Client: The target is a haloacid dehalogenase from an unclassified Pseudonocardia: MNLAALLAERPVVLLDFDGPMCAVFGGTLSAPEVARRLTQAARGQGVQLRADLDGTGDPFDVLKAAAQNGPDDAARVEALLRIEEVQAVSTAPITDGLHAALAALRDSAHRTTVVSNNSTAAVHAFITAHSLHDLIRGVIARAEPNPALLKPSPHLVHQAIADNRARPEQCILIGDSDTDIIAAHHAGVAAVAYANKPGKVGALQAQHPEAVITHLDDITRASKLPYVS

The starting binder is a nanobody: QVQLVESGGGLAKPGGSLRLSCVATGTSISNSDAGWYRQAPGKDRELVAEIWSGGRATYADSVKGRFTISRDDAKNAVYLQMSDLKSEDTAVYYCNILPYYWTDPGNEKYDYWGQGTRVTVSS

The predicted pose of the binder on its target:
Amino acid sequence: MNLAALLAERPVVLLDFDGPMCAVFGGTLSAPEVARRLTQAARGQGVQLRADLDGTGDPFDVLKAAAQNGPDDAARVEALLRIEEVQAVSTAPITDGLHAALAALRDSAHRTTVVSNNSTAAVHAFITAHSLHDLIRGVIARAEPNPALLKPSPHLVHQAIADNRARPEQCILIGDSDTDIIAAHHAGVAAVAYANKPGKVGALQAQHPEAVITHLDDITRASKLPYVS
Amino acid sequence: QVQLVESGGGLAKPGGSLRLSCVATGTSISNSDAGWYRQAPGKDRELVAEIWSGGRATYADSVKGRFTISRDDAKNAVYLQMSDLKSEDTAVYYCNILPYYWTDPGNEKYDYWGQGTRVTVSS
Repeated sequence: MNLAALLAERPVVLLDFDGPMCAVFGGTLSAPEVARRLTQAARGQGVQLRADLDGTGDPFDVLKAAAQNGPDDAARVEALLRIEEVQAVSTAPITDGLHAALAALRDSAHRTTVVSNNSTAAVHAFITAHSLHDLIRGVIARAEPNPALLKPSPHLVHQAIADNRARPEQCILIGDSDTDIIAAHHAGVAAVAYANKPGKVGALQAQHPEAVITHLDDITRASKLPYVS
Repeated sequence: QVQLVESGGGLAKPGGSLRLSCVATGTSISNSDAGWYRQAPGKDRELVAEIWSGGRATYADSVKGRFTISRDDAKNAVYLQMSDLKSEDTAVYYCNILPYYWTDPGNEKYDYWGQGTRVTVSS
């Protein structure tokens, strides 16, 4: 099924943050640097973390490891990660074509909710910095220190459906990772894979997304088609 | 302070019509979604119709083809035209306004609700 047909039937757009909106750790703060800073700060607060985390490039690995210790350690690392994410988004490069795509969705009677594993604070900071308030209906993001609630769990997608007073079949999720597609499908929501890098198309297609796009202009064009069945 | 004032309720016979109005003060509705909900005795509040800031309207299956939601942003008002009324439409009808805006950390988005207007359909 092509993107225009999917959008014609699905007025509620659920948009991933990291990838489709910006490269969260693509500015002055890299993901490996944040992971190192989290590990050091968490150990300084008494969180026991396994030694092989020193080599991780993924800050979420640090949160997941802390959560295995229990909720207090998860909360400590989540708070640190949240601060790092807010700082990181201040220099995060915006995704090409984002404003035009969001405007085209709004103009074609769609509404967009952000659904993100990044913190609510970071998503709000980015949207404020880029004046996206009139283009984003709501934000469903990390608000609890429990990484089991994050994508690929459908938990955030369920919250976004409820927030929009929608049914799953009225929703479409757009994301750049396999966890986005898995979370959407577990919630009964159609998924569009945003293959923002040349090598991603095959890996994302293995999750059986309903459509694949390589640039947000594909959304802009699909939203402006005049005939819908 | 945001206030929603519903009007237009009352008694109708089966097959009759009523027009509900909701006027907002203290905020502009032009960047808001709006809706009508109802609560029948002994039942939970349910969505009847919703109209988005962009003008898209959706309806509960039980009222499709009989009810029409509309908005007049210049008058800061939302309307529900109710036709072919049935006894099962008897309820208190509530206006709802949902601003198209951010939730801050620590604040959830706020809905605004009216006090309700009663609709009774009986022979």

What is the site like?

Consultant: It spans helices bearing the target's Arg106, His124 and His133, strands bearing Arg111 and Val139, and loops bearing Pro11, Ile136, Arg137 and Arg165. Numbering is sequential along each chain, rather than by an antibody scheme. All structures are modelled, and the binding effects estimated from them are untested by experiment.

Client: What happens with D104K and D111A in the nanobody's CDR3?

Consultant: The pair is predicted to be harmful. It removes two negative charges and adds a positive one, but neither this design nor the start has a reliable pose, so contacts cannot explain the result. The start remains the incumbent, the best design so far.

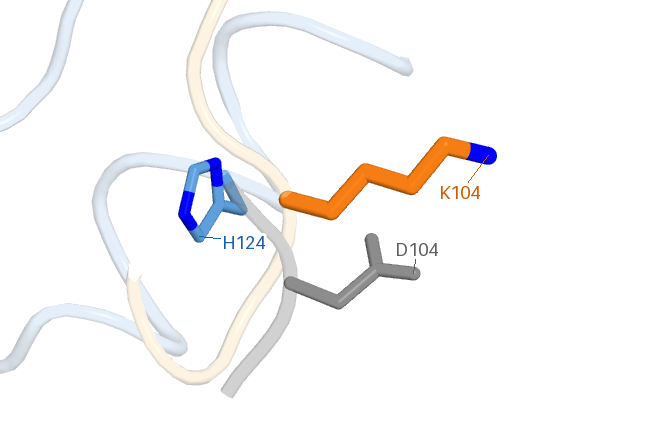
D104K is shown with target His124, with the old side chain gray, the new one orange and target residues blue. These views use one predicted model apiece and draw its polar contacts as dashes; the description keeps to bonds found in a majority of the models.

Client: And G54R, in CDR2?

Consultant: Predicted affinity is essentially unchanged. Placement is uncertain with either glycine or the long, charged arginine, and the substitution is not kept.

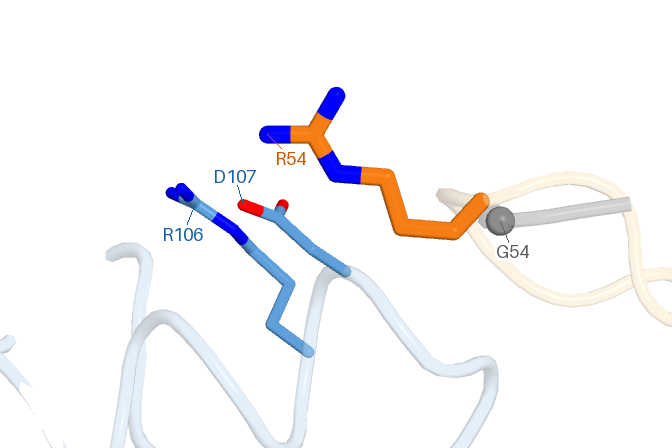
G54R is shown with target Arg106 and Asp107.

Client: What about D33E, in CDR1?

Consultant: It is expected to hurt. Glutamate keeps the charge and adds one carbon, but with no dependable pose, the cause is unclear.

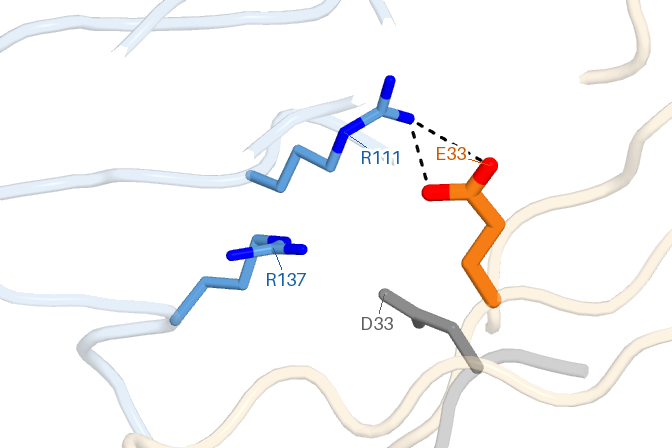
D33E is shown with target Arg111 and Arg137.

Client: And D33Y?

Consultant: The modelled interaction gets weaker. A bulky aromatic ring replaces the small acid, again without a settled pose to interpret. Asp33 stays.

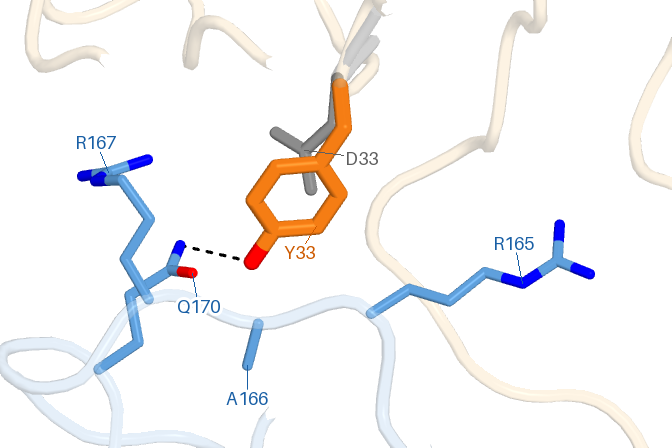
D33Y is shown in superposition with target Arg165, Ala166, Arg167 and Gln170.

Client: How do Y100T and W102F fare in CDR3?

Consultant: Together they are predicted to boost binding, and a credible pose emerges. The binder's Thr100 rests against target Arg111, while its Phe102 lies against His124, His133 and the stretch from Ile136 to Val139. Smaller side chains may let the loop settle, though neither substitution can be credited alone. This design becomes the incumbent.

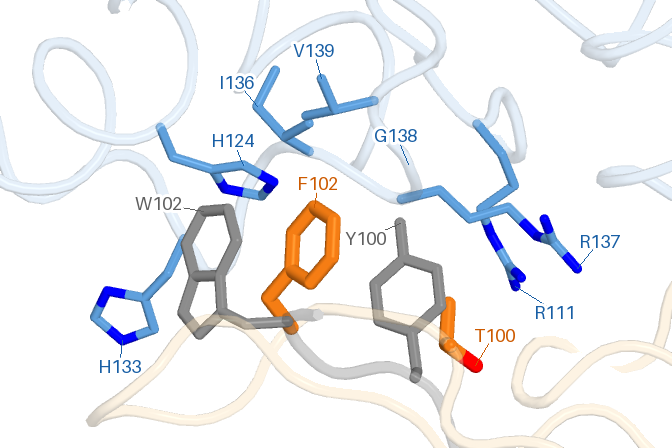
Y100T and W102F are shown in superposition with target Arg111, His124, His133 and Ile136 to Val139.

Client: What does D33I do on that background?

Consultant: Predicted affinity decreases sharply, and the pose becomes unreliable. The binder's Asp33 only grazes target Arg111 and Arg137, but its negative charge plausibly complements them as isoleucine cannot. Charge is unlikely to be everything, since glutamate also hurts in the starting design.

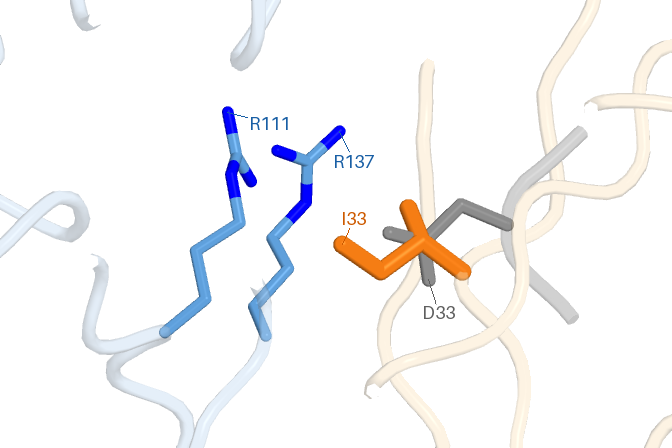
D33I is shown with target Arg111 and Arg137.

Client: And N96M, at the base of CDR3?

Consultant: It is predicted to be very harmful. The incumbent's Asn96 hydrogen-bonds to target Arg165, a role methionine fills poorly. Losing that bond, or disturbing the loop's base, may be why no clear pose remains.

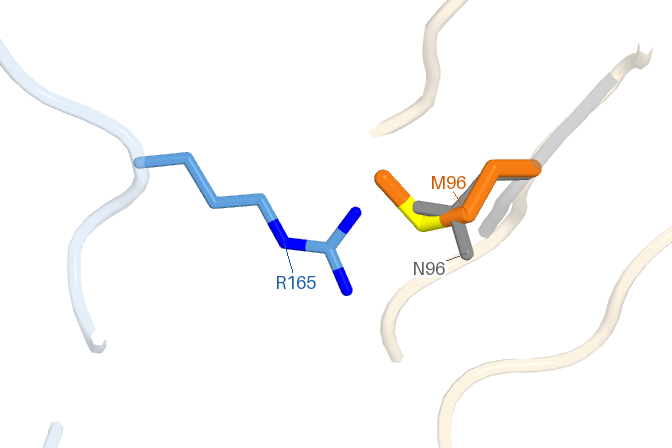
N96M is shown in superposition with target Arg165.

Client: What about W52I in CDR2 with K109D in CDR3?

Consultant: The modelled interaction gets much weaker, with no trustworthy pose. In the incumbent, Trp52 covers target Pro11, Ala109, His110 and Arg111, and Lys109 hydrogen-bonds to the backbone of target Arg137 despite their like charges. Aspartate would relieve that repulsion but cannot donate the bond, and isoleucine offers less surface. Either loss could be responsible.

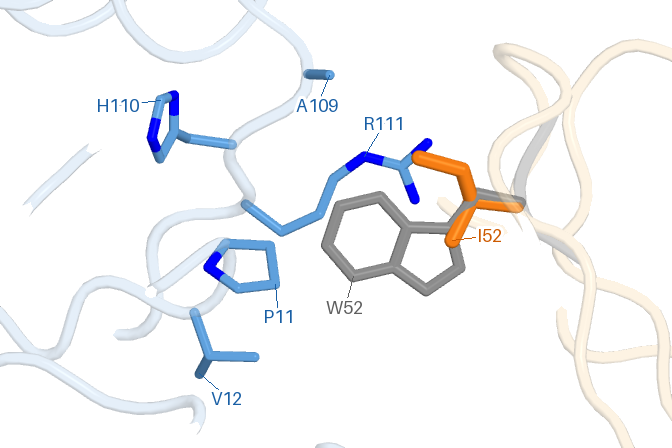
W52I is shown in superposition with target Pro11, Val12, Ala109, His110 and Arg111.

Client: And S53E in CDR2, with Y101I and F102T in CDR3?

Consultant: They are expected to hurt badly. The incumbent's Ser53 hydrogen-bonds to target Arg111, its Tyr101 nestles against Arg106, Arg111 and Asp134 to Ile136, and its Phe102 covers the adjoining patch. The new design has no stable placement. Removing both rings is a likely cause, although the glutamate may contribute.

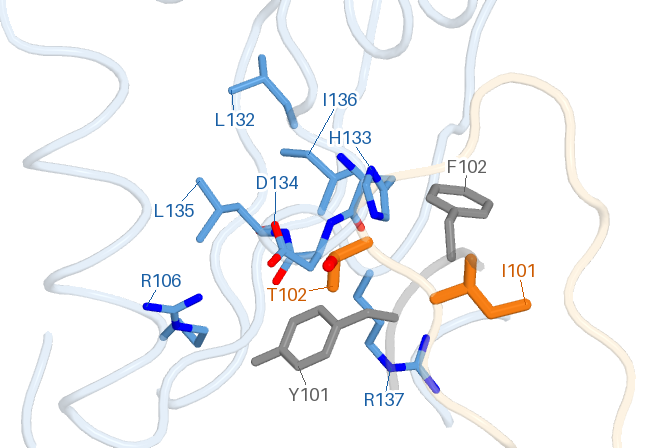
Y101I and F102T are shown in superposition with target Arg106 and Leu132 to Arg137.

Client: What does G54R do in the current incumbent?

Consultant: Here it is predicted to be helpful, and it is carried forward. Where glycine only brushes target Arg111, arginine reaches target Ala109, despite approaching the like-charged Arg106. The binder's Trp52 gains target Val12 and its Thr100 gains a backbone hydrogen bond to Arg137, while Ser53, Thr100 and Tyr101 lose contacts with Arg111. The contrast with the earlier neutral result suggests the benefit depends on the reshaped CDR3.

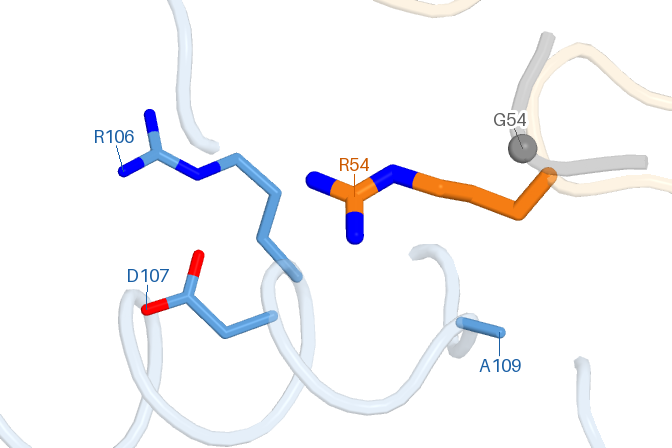
G54R is shown with target Arg106, Asp107 and Ala109.

Client: How about A57P in CDR2, with N107L and E108Q in CDR3?

Consultant: Predicted affinity increases, making this the incumbent. None of the three original residues holds a steady target contact, and neither does Pro57 or Gln108. Leu107, however, settles against target His124, Ile127 and His133, whose rings and hydrocarbon suit a nonpolar partner. The binder's Arg54 also gains a hydrogen bond to the Arg106 backbone, while Arg56 leaves target Pro11 and Phe102 leaves His124. Leucine is the plausible contributor, but its effect is not isolated.

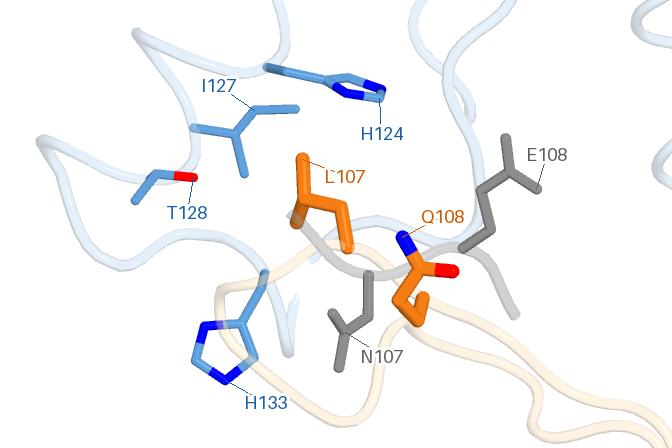
N107L and E108Q are shown with target His124, Ile127, Thr128 and His133.

Client: And P105S, in CDR3?

Consultant: It is predicted to diminish binding greatly, leaving the pose unresolved. The incumbent's Pro105 sits against target His133, and its backbone hydrogen-bonds to Thr128. Serine could in principle keep that bond, so the ring's packing and rigidity probably matter.

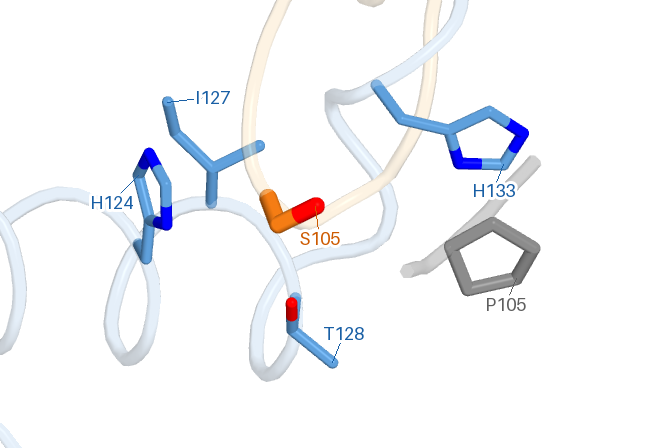
P105S is shown in superposition with target His124, Ile127, Thr128 and His133.

Client: What about Y101H, F102L and D111S, all in CDR3?

Consultant: The modelled interaction gets far weaker, and no convincing pose survives. Besides their packing, the incumbent's Tyr101 hydrogen-bonds to the target's His110 backbone and its Phe102 pairs backbones with Ile136. Its Asp111 merely skims target Arg165. Histidine is shorter than tyrosine and leucine lacks a flat face, so poorer filling is plausible, though the three effects cannot be separated.

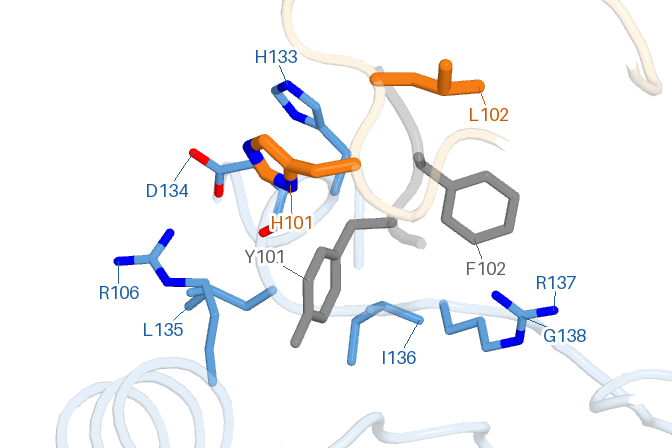
Y101H and F102L are shown in superposition with target Arg106 and His133 to Gly138.

Client: And L98V, in the same loop?

Consultant: It is predicted to be harmless, with no real gain. The binder's Leu98 has only glancing contact with target Arg137 and Arg165, so the shorter valine, which has no steady contact, seems to give up little. The incumbent stays.

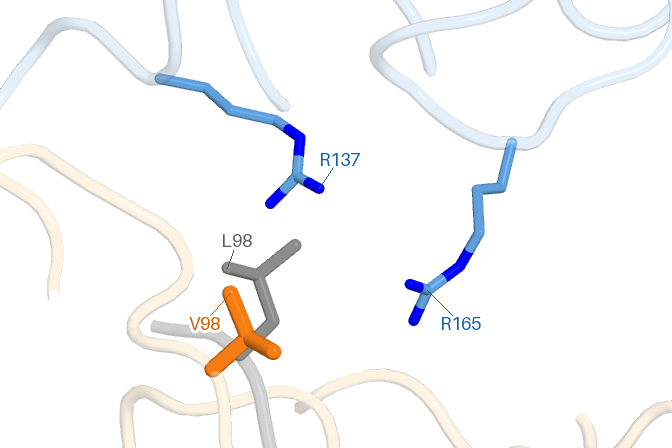
L98V is shown with target Arg137 and Arg165.

Client: What about D33V, S53N and L98M, one in each CDR?

Consultant: The combination is expected to hurt. The incumbent's Asp33 now forms salt bridges with target Arg111 and Arg137, whereas valine just grazes Arg111. Asn53 reaches target Ala109, Met98 lies against both arginines, and the binder's Asp111 gains a salt bridge to Arg137, among other new contacts. However, Arg54, Thr100 and Tyr101 each lose a hydrogen bond. The added contacts apparently do not repay these losses, though no single substitution can be blamed.

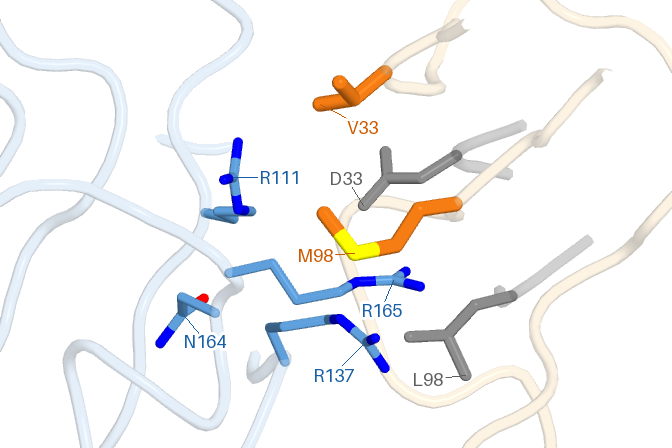
D33V and L98M are shown with target Arg111, Arg137, Asn164 and Arg165.

Client: Which design is best overall?

Consultant: The incumbent, carrying G54R, A57P, Y100T, W102F, N107L and E108Q. Its predicted binding is far better than the start's, with moderate confidence in the interface. Its sequence is: QVQLVESGGGLAKPGGSLRLSCVATGTSISNSDAGWYRQAPGKDRELVAEIWSRGRPTYADSVKGRFTISRDDAKNAVYLQMSDLKSEDTAVYYCNILPTYFTDPGLQKYDYWGQGTRVTVSS

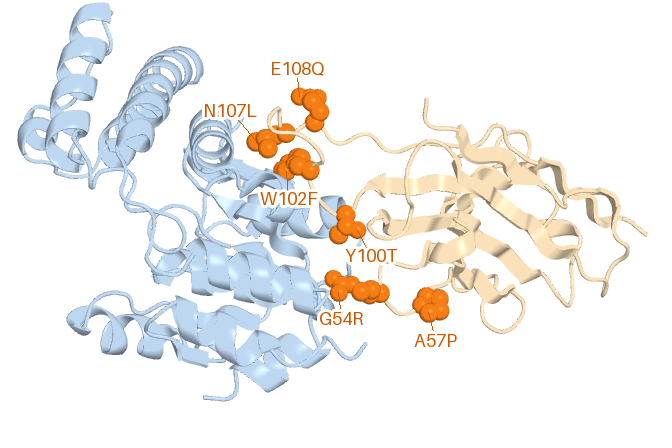
The final complex is shown with the target pale blue, the binder pale orange and the changed side chains as orange spheres.

Client: What does this target want from a binder?

Consultant: The predictions favor a CDR3 that covers the target's His133 to Val139 stretch with aromatic Tyr101 and Phe102, beside a small Thr100, and extends toward His124 and Ile127 with rigid Pro105 and nonpolar Leu107. In CDR2, they favor broad Trp52 over target Pro11, Val12 and Arg111, and long Arg54 donating hydrogen bonds to the target's Arg106 and Asp107 backbone. The binder's Asp33 supplies a short acid for target Arg111 and Arg137, and Asn96 and Lys109 appear worth retaining as hydrogen-bonding side chains.

They argue against replacing Asp33, Asn96 or Pro105, and against shrinking the rings at 52, 101 and 102, although the evidence on those rings comes from combined substitutions. Positive charge need not be avoided outright near this arginine-rich site, since Arg54 and Lys109 both find backbone partners in the model.